# Side-chain replacements in a nanobody against a DUF2442 protein

The target is the DUF2442 domain-containing protein from Methylomarinovum sp. IN45.

Target sequence: MNRIPRITAVEPCEDFRLKVIFTDGSVRLYDVRPLLELPAFRRLQDPDFFRQVRIEPGGYAVSWNDEADISEYELWRHGVPLSSREHAA

Starting nanobody, numbered sequentially along its chain: QVQLQESGGGLVQAGGSLRLSCAASGTFDSYPHMGWYRQAPGKEREFVATIYGRRTTDYADSVKGRFTISRDNAKNTVYLQMNSLKPEDTAVYYCAVLRSLLGRTADDVDYWGQGTQVTVSS

Structure prediction before any mutation:
Amino acid sequence: MNRIPRITAVEPCEDFRLKVIFTDGSVRLYDVRPLLELPAFRRLQDPDFFRQVRIEPGGYAVSWNDEADISEYELWRHGVPLSSREHAA
Amino acid sequence: QVQLQESGGGLVQAGGSLRLSCAASGTFDSYPHMGWYRQAPGKEREFVATIYGRRTTDYADSVKGRFTISRDNAKNTVYLQMNSLKPEDTAVYYCAVLRSLLGRTADDVDYWGQGTQVTVSS
């Protein structure tokens, strides 16, 4: 397992996607839609609530409330690198 | 490579409690999805509990209310507190790192521990 960089920025985008910027400068697009059926993430179906995402201290996760967080591990492993400049290391 | 080391299994009487621990090496500065599975003799390995990210948890219906999964906030160590144990909980318990938030089956596991035996006598 490669070392996973920490989160420096998150931007909520259309269609329940998150644009995530990491400490190494890489950018990945993460699709939250598959999670919306899970109880912890069900509230994210409200677009106004989805947009309230914030970075947790230290950059180890993004979160919306005390029940719903997505770790840097998930965002890195299942985020898709942006198309024109993928995986600049 | 990730390596997982379980501890805390043993023999306990019905109604008793055990606390399992699992240390993950090779995942420092990360919050991998981690969970516990179990396998009784002659049965398939089954989901017990998962902690996704830092604090989002899920449990099999058969253990909900009796078992609690938790993790050390600063480390990749997870715990399974097992209370009100029943003979039906007898199994080898495996720590796992899961591929994604959506996995509940054994096919969704990236790394398995070696397992620790839990035996609940009546």

All structures and binding effects here come from computation, not measurement.

## Trial 1: T27V+P32S+Y52S

The predicted interface for T27V+P32S+Y52S is likely worse than that of the starting design, our first reference. Beforehand, binder Pro32 rests against target Tyr73, binder Tyr52 grazes target Asp69, and binder Thr27 has no stable partner. The variant cannot be placed reliably. Trading two rings for small polar serines may remove support, but no single replacement can be blamed.

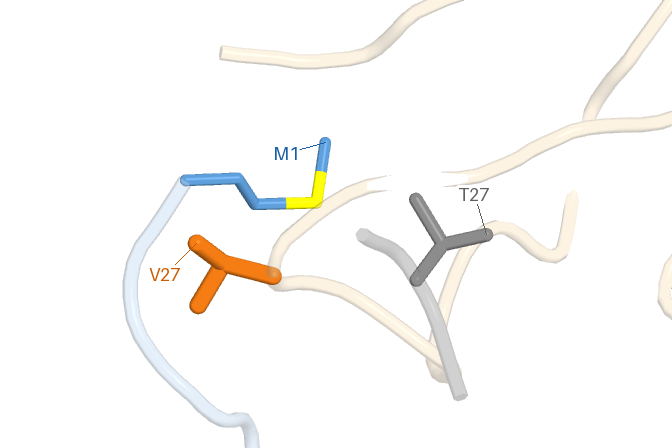
T27V near target Met1, overlaid on the earlier pose, with the old side chain gray, the new one orange and the target blue. Each close-up shows one of several predicted models, with close polar atoms joined by dashes; only those that persist from model to model count as bonds in the text.

## Trial 2: D29H+R54W+L98S

Put simply, D29H+R54W+L98S is predicted to make the binder stick less tightly. In the reference, binder Asp29 and Arg54 form salt bridges with target Arg3 and Glu56, respectively, while binder Leu98 brushes target Tyr73. No dependable pose emerges afterward. Neither histidine nor tryptophan preserves the original charge, so lost charge pairing is a plausible cause.

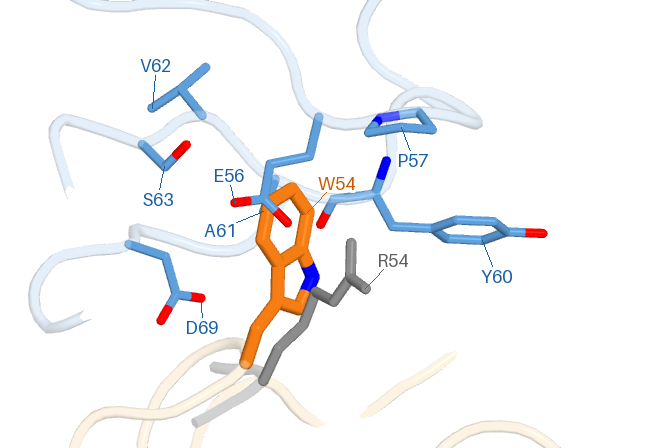
R54W overlaid on the earlier pose, near target Glu56, Tyr60, Ala61 and Asp69.

## Trial 3: R99G

In the R99G variant, predicted recognition of the target is about equal to the reference's. Binder Arg99, in CDR3, sits near the like-charged target Arg77 and hydrogen-bonds through its backbone to target His78. Glycine removes the charge and keeps the bond, and binder Asp29 gains packing against target Arg3. Added flexibility may offset any relief from repulsion. The replacement is not kept.

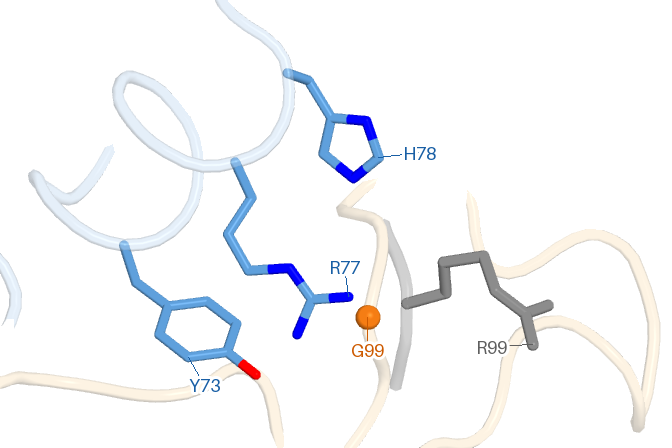
R99G with target Tyr73, Arg77 and His78.

## Trial 4: L98D

With L98D, computed binding holds steady. Binder residue 98 only skims target Tyr73, whether it is leucine or aspartate. A swap from hydrophobic to charged probably matters little here because the side chain contributes so little to the interface. The reference keeps Leu98.

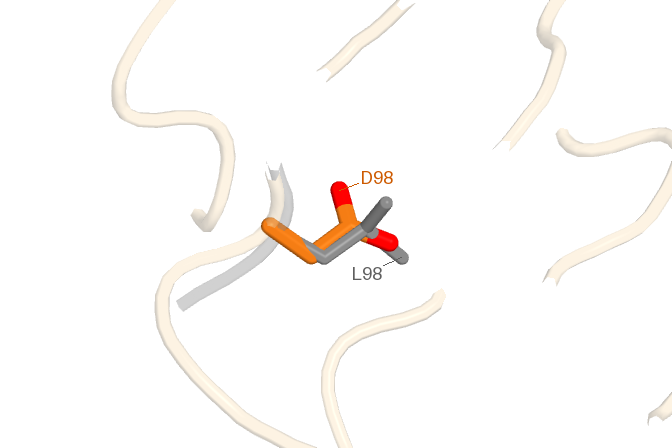
L98D, with no target residue close enough to be drawn.

## Trial 5: G53L+R54M

With G53L+R54M installed, the nanobody is expected to be an inferior binder. In the reference's CDR2, Gly53 lies lightly against target Asp69 and Ser71, and binder Arg54 pairs with target Glu56. The variant's placement is uncertain. Leucine may crowd the surface and methionine cannot form a salt bridge, but this trial does not separate the effects.

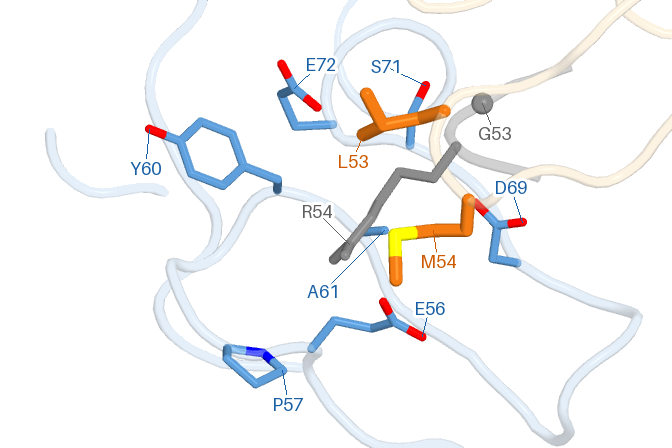
G53L+R54M overlaid on the earlier pose, near target Glu56, Asp69 and Ser71.

## Trial 6: T56E+R99K

The modelled interface for T56E+R99K is likely poorer than the reference's. Binder Thr56 touches target Phe41 and hydrogen-bonds to target Asp69 and the Glu67 backbone. The variant has no trustworthy pose. Since lysine conserves the charge at binder position 99, which also tolerates glycine, suspicion falls on placing glutamate beside an acidic stretch of the target.

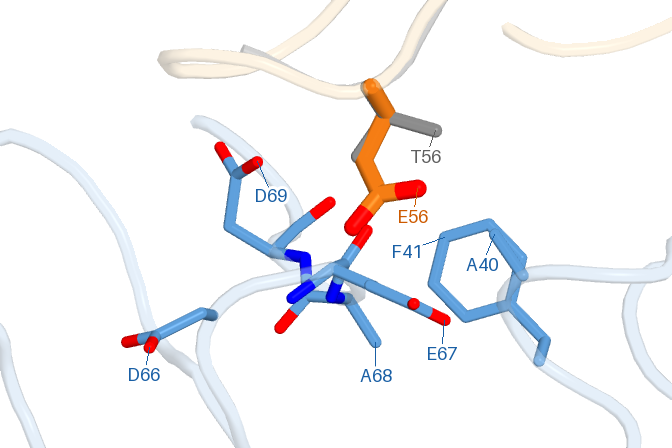
T56E overlaid on the earlier pose, near target Phe41, Asp66, Glu67 and Asp69.

## Trial 7: H33Y

H33Y is predicted to loosen the binder's hold on the target. Binder His33, in CDR1, lies against target Tyr73 and Glu74 and hydrogen-bonds to the latter. With tyrosine, no convincing bound arrangement appears. One reasonable inference is that the larger ring does not fit against this target helix.

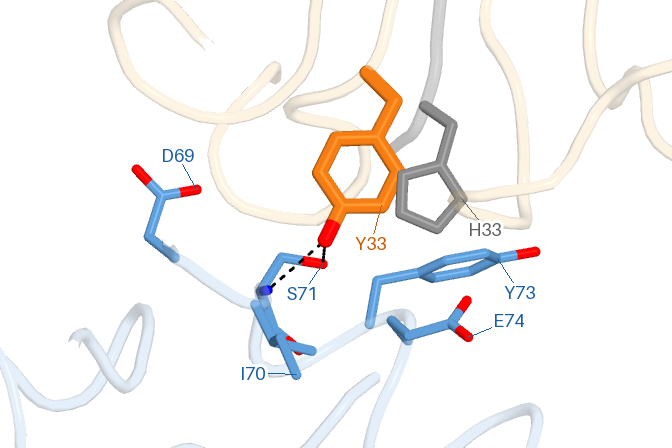
H33Y with target Ser71, Tyr73 and Glu74.

## Trial 8: L98W+S100Q

In the L98W+S100Q variant, computed recognition is poorer than in the reference. Binder Leu98 originally makes marginal contact with target Tyr73, and binder Ser100 sits against target His78. Both replacements add bulk that might disturb CDR3, but without a reliable pose the contacts offer no explanation.

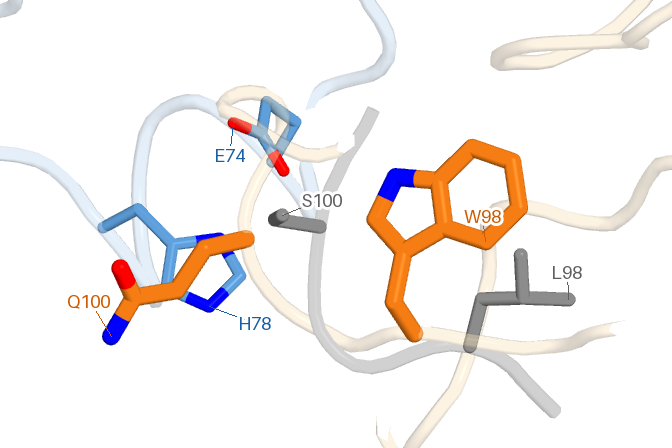
L98W+S100Q with target Glu74 and His78.

## Trial 9: P32Q+L101I

With P32Q+L101I, predicted binding improves. Binder Gln32 lies against target Tyr73 as proline did, and binder Ile101 retains leucine's contacts with target Leu35 and Glu74. The partners are unchanged, so they do not explain the gain, although a subtler change in fit is possible. Both replacements carry forward into the new reference.

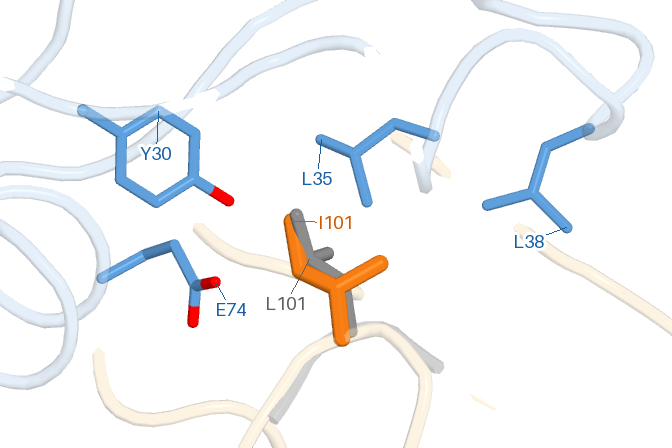
L101I with target Tyr30, Leu35, Leu38 and Glu74.

## Trial 10: Y31R+Y52L+T56Q

Carrying Y31R+Y52L+T56Q, the nanobody is expected to prove a weaker binder. In the reference, binder Tyr31 leans on target Tyr60, and binder Tyr52 grazes target Leu38 and Asp69. Binder Thr56 touches target Phe41 and hydrogen-bonds with target Glu67 and Asp69. The variant finds no well-defined pose, perhaps because it loses aromatic packing or because glutamine is too long for threonine's bonding geometry.

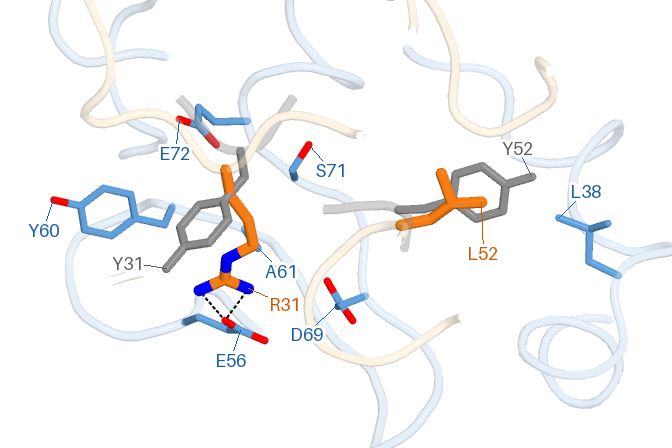
Y31R+Y52L with target Leu38, Tyr60 and Asp69.

## Trial 11: Y31P+L98Q+L102Y

For Y31P+L98Q+L102Y, the computed interface likely falls short of the reference's. Binder Tyr31 makes backbone hydrogen bonds to target Ser71 and Glu72, binder Leu102 covers target Pro34, Leu35 and Leu38, and binder Leu98 is peripheral. The new contacts cannot be established. Proline removes both an aromatic ring and a backbone hydrogen-bond donor, while tyrosine may fit the hydrophobic patch poorly; either could contribute.

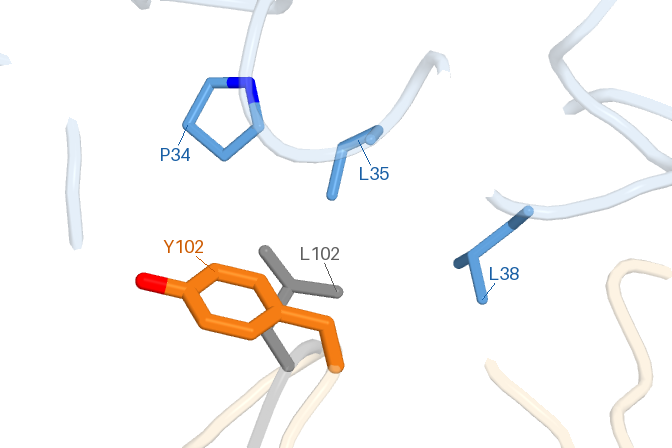
L102Y overlaid on the earlier pose, near target Pro34, Leu35 and Leu38.

## Trial 12: H33P

Put simply, H33P is predicted to make the binder stick far more tightly. Proline keeps histidine's packing against target Tyr73 but gives up its contacts with target Glu74. Nearby, binder Gln32 gains a hydrogen bond to target Tyr73, and binder Tyr31 and Tyr52 settle against target Ser71 and Phe41, respectively. Binder Arg55 loses its bonds to the target backbone at Asn65 and Asp66, along with its packing against target Asp69.

Compact, rigid proline may shape CDR1 for a closer fit, which would also be consistent with the poorer result for bulky tyrosine. Note that a design can advance while giving up hydrogen bonds. This variant becomes the reference.

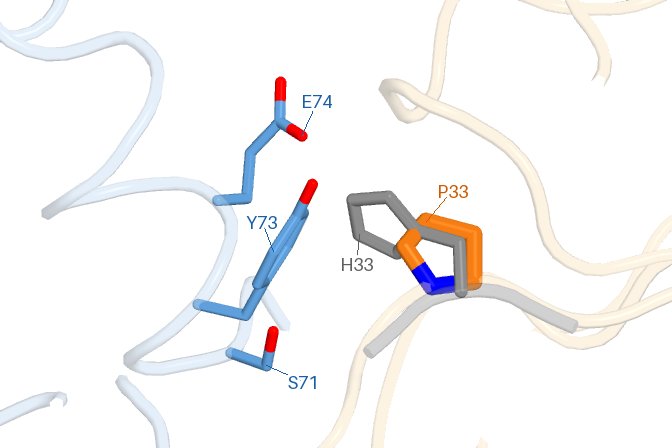
H33P with target Ser71, Tyr73 and Glu74.

## Trial 13: S30Q+Q32Y+R54K

In the S30Q+Q32Y+R54K variant, predicted recognition is far poorer than in the reference. Binder Gln30 makes firmer contact with target Ile4 than serine did, but binder Tyr32 lacks glutamine's hydrogen bond to target Tyr73. Binder Lys54 keeps the salt bridge to target Glu56 while losing arginine's packing against target Tyr60.

Although binder Arg55 regains a bond to target Asn65, binder Arg99 and Ile101 lose backbone bonds to target Tyr73 and Glu74. These scattered losses suggest a shift across the interface that no single replacement can be shown to cause.

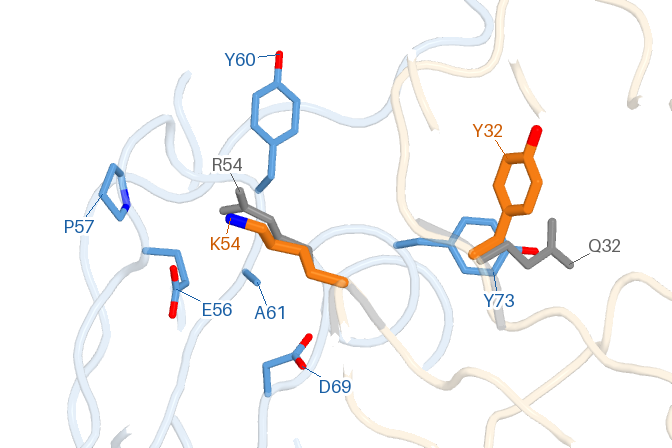
Q32Y+R54K with target Glu56, Tyr60, Ala61 and Tyr73.

## Trial 14: T27V+Y52K+S100R

With T27V+Y52K+S100R, modelled binding strengthens. Binder residue 27 now brushes target Met1, binder residue 52 trades target Ala40 and Phe41 for Leu38, and binder residue 100 stays against target His78. Binder Arg55 and Thr56 recover hydrogen bonds to the target backbone from Asn65 to Glu67, though binder Tyr31 loses packing against target Ser71.

Extra positive charge may suit this acidic surface, although neither new basic residue forms a salt bridge. The replacements share the credit, and all enter the reference.

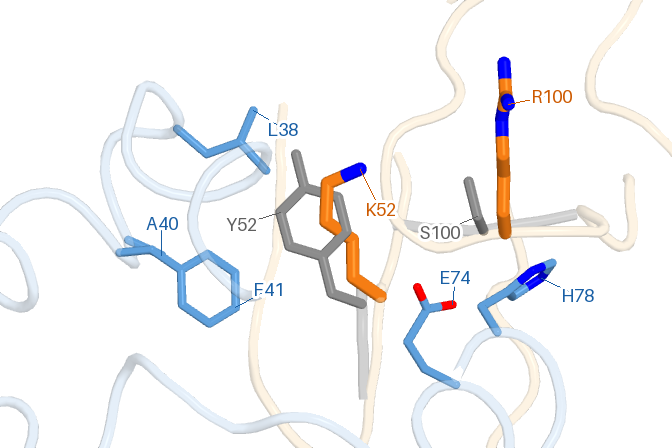
Y52K+S100R with target Leu38, Ala40, Phe41 and His78.

## Trial 15: F28R+Y31R+G53L

With F28R+Y31R+G53L installed, the nanobody is expected to be a far inferior binder. Binder Phe28 has no persistent target contact, whereas binder Tyr31 meets target Tyr60 and binder Gly53 skims target Asp69 and Ser71. The variant cannot be positioned with confidence. Lost aromatic packing and crowding in CDR2 are both plausible causes.

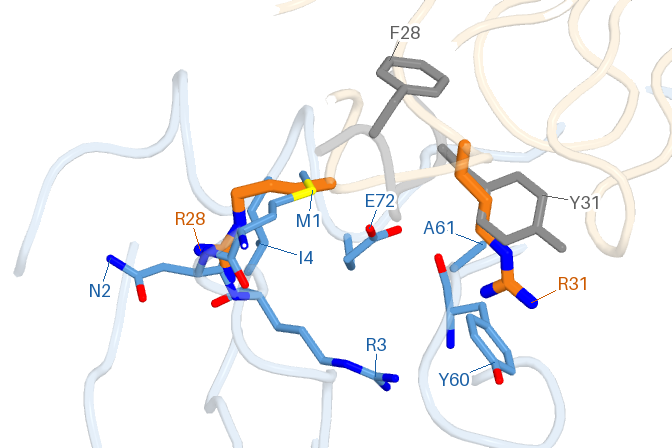
F28R+Y31R overlaid on the earlier pose, near target Arg3, Ile4, Tyr60 and Glu72.

## Trial 16: G53I

The predicted interface for G53I is likely far worse than the reference's. Binder Gly53 only grazes target Asp69 and Ser71, yet isoleucine alone leaves no credible pose. Together with the leucine variants, this suggests that glycine permits a close approach or a backbone shape that bulky residues cannot. Light contact does not always mean room to grow.

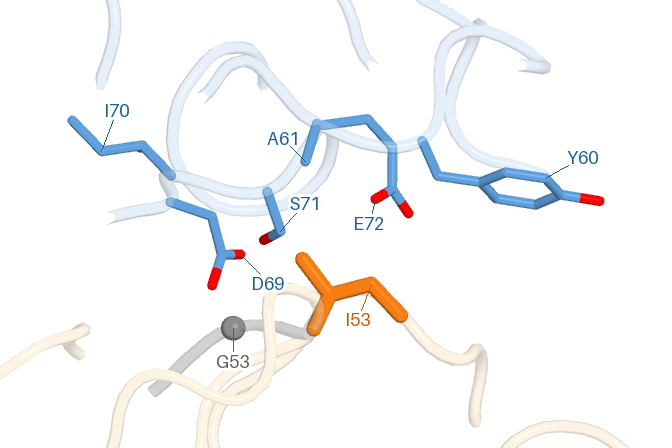
G53I overlaid on the earlier pose, near target Tyr60, Asp69 and Ser71.

## Trial 17: Y31H+L98S+I101L

Y31H+L98S+I101L is predicted to make the binder hold much less tightly. Binder His31 still meets target Tyr60 and packs against Ser71 and Glu72, but its bond to Glu72 now uses the side chain instead of the backbone. Binder Ser98 loses touch with the target, and binder Leu101 adds contact with target Ile70.

Meanwhile, binder Asp29 leaves its salt bridge with target Arg3 and approaches the negatively charged target Glu72. Exchanging attraction for repulsion may outweigh the added packing, though which replacement drives it is unresolved.

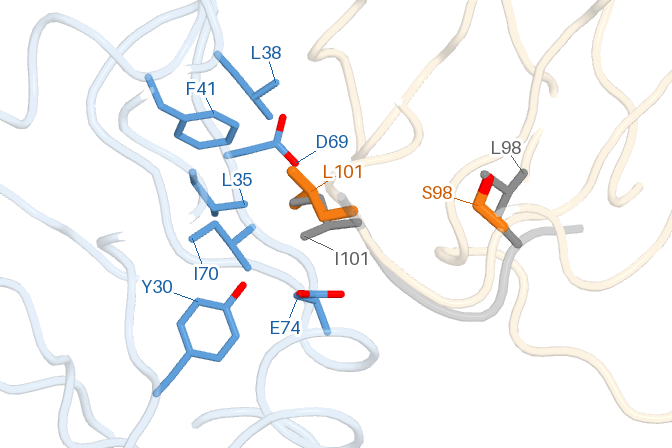
L98S+I101L with target Leu35, Phe41, Ile70 and Glu74.

## Trial 18: V27F+S30Y+R100N

In the V27F+S30Y+R100N variant, computed recognition is poorer than in the reference. Glancing contacts become fuller ones: binder Phe27 meets target Arg3, and binder Tyr30 lies against target Ile4, Glu72 and Tyr73. Binder Asn100 stays on target His78, and binder Lys75 reaches target Tyr60. These contacts do not explain the decline, although losing Arg100's charge might contribute. The reference stands.

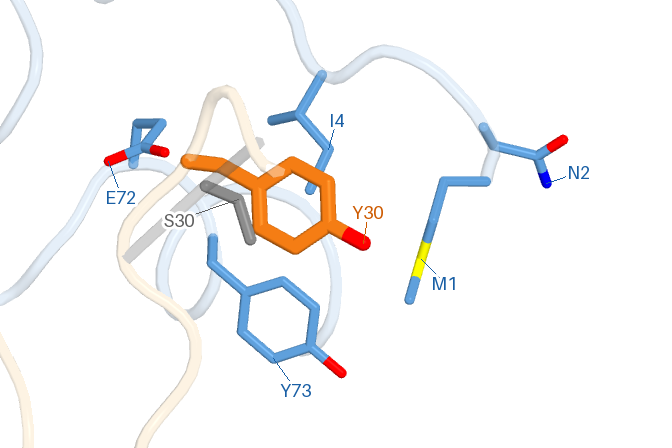
S30Y with target Ile4, Glu72 and Tyr73.

## The final design

The best design comes from trial 14 and carries T27V+P32Q+H33P+Y52K+S100R+L101I. It is predicted to bind far better than the start, and its interface is modelled with confidence.

Final sequence: QVQLQESGGGLVQAGGSLRLSCAASGVFDSYQPMGWYRQAPGKEREFVATIKGRRTTDYADSVKGRFTISRDNAKNTVYLQMNSLKPEDTAVYYCAVLRRILGRTADDVDYWGQGTQVTVSS

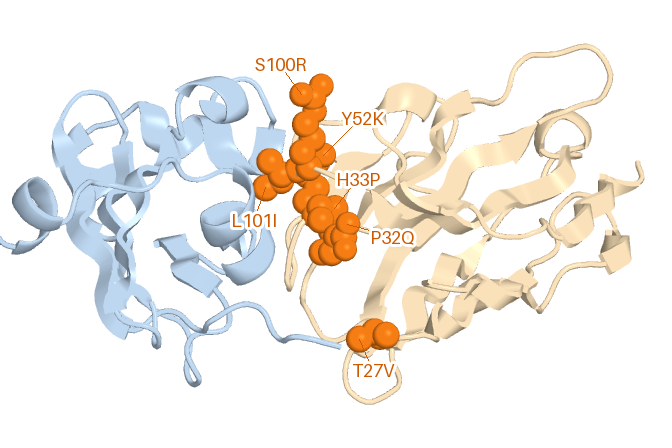
The final complex, with the target pale blue, the binder pale orange and side chains that differ from the start as orange spheres.

## What this target wants from a binder

In CDR1, the predictions favor acidic Asp29 opposite target Arg3, aromatic Tyr31 against target Tyr60, and hydrogen-bonding Gln32 with compact Pro33 against target Tyr73. H33P is the only gain traced to a single replacement.

In CDR2, they favor Gly53 followed by Arg54 and Arg55, both paired with target Glu56. The binder's short, polar Thr56 touches target Phe41 while bonding to target Glu67 and Asp69. In CDR3, aliphatic Ile101 and Leu102 cover the hydrophobic patch around target Leu35. Basic residues at binder positions 52 and 100 are favored only as part of a combination.

The predictions argue against bulk at binder position 53 and tyrosine at 33. More tentatively, because the evidence comes from combined replacements, they discourage replacing binder Tyr31 or Arg54, lengthening Thr56 or making it acidic, and disrupting the salt bridge made by Asp29.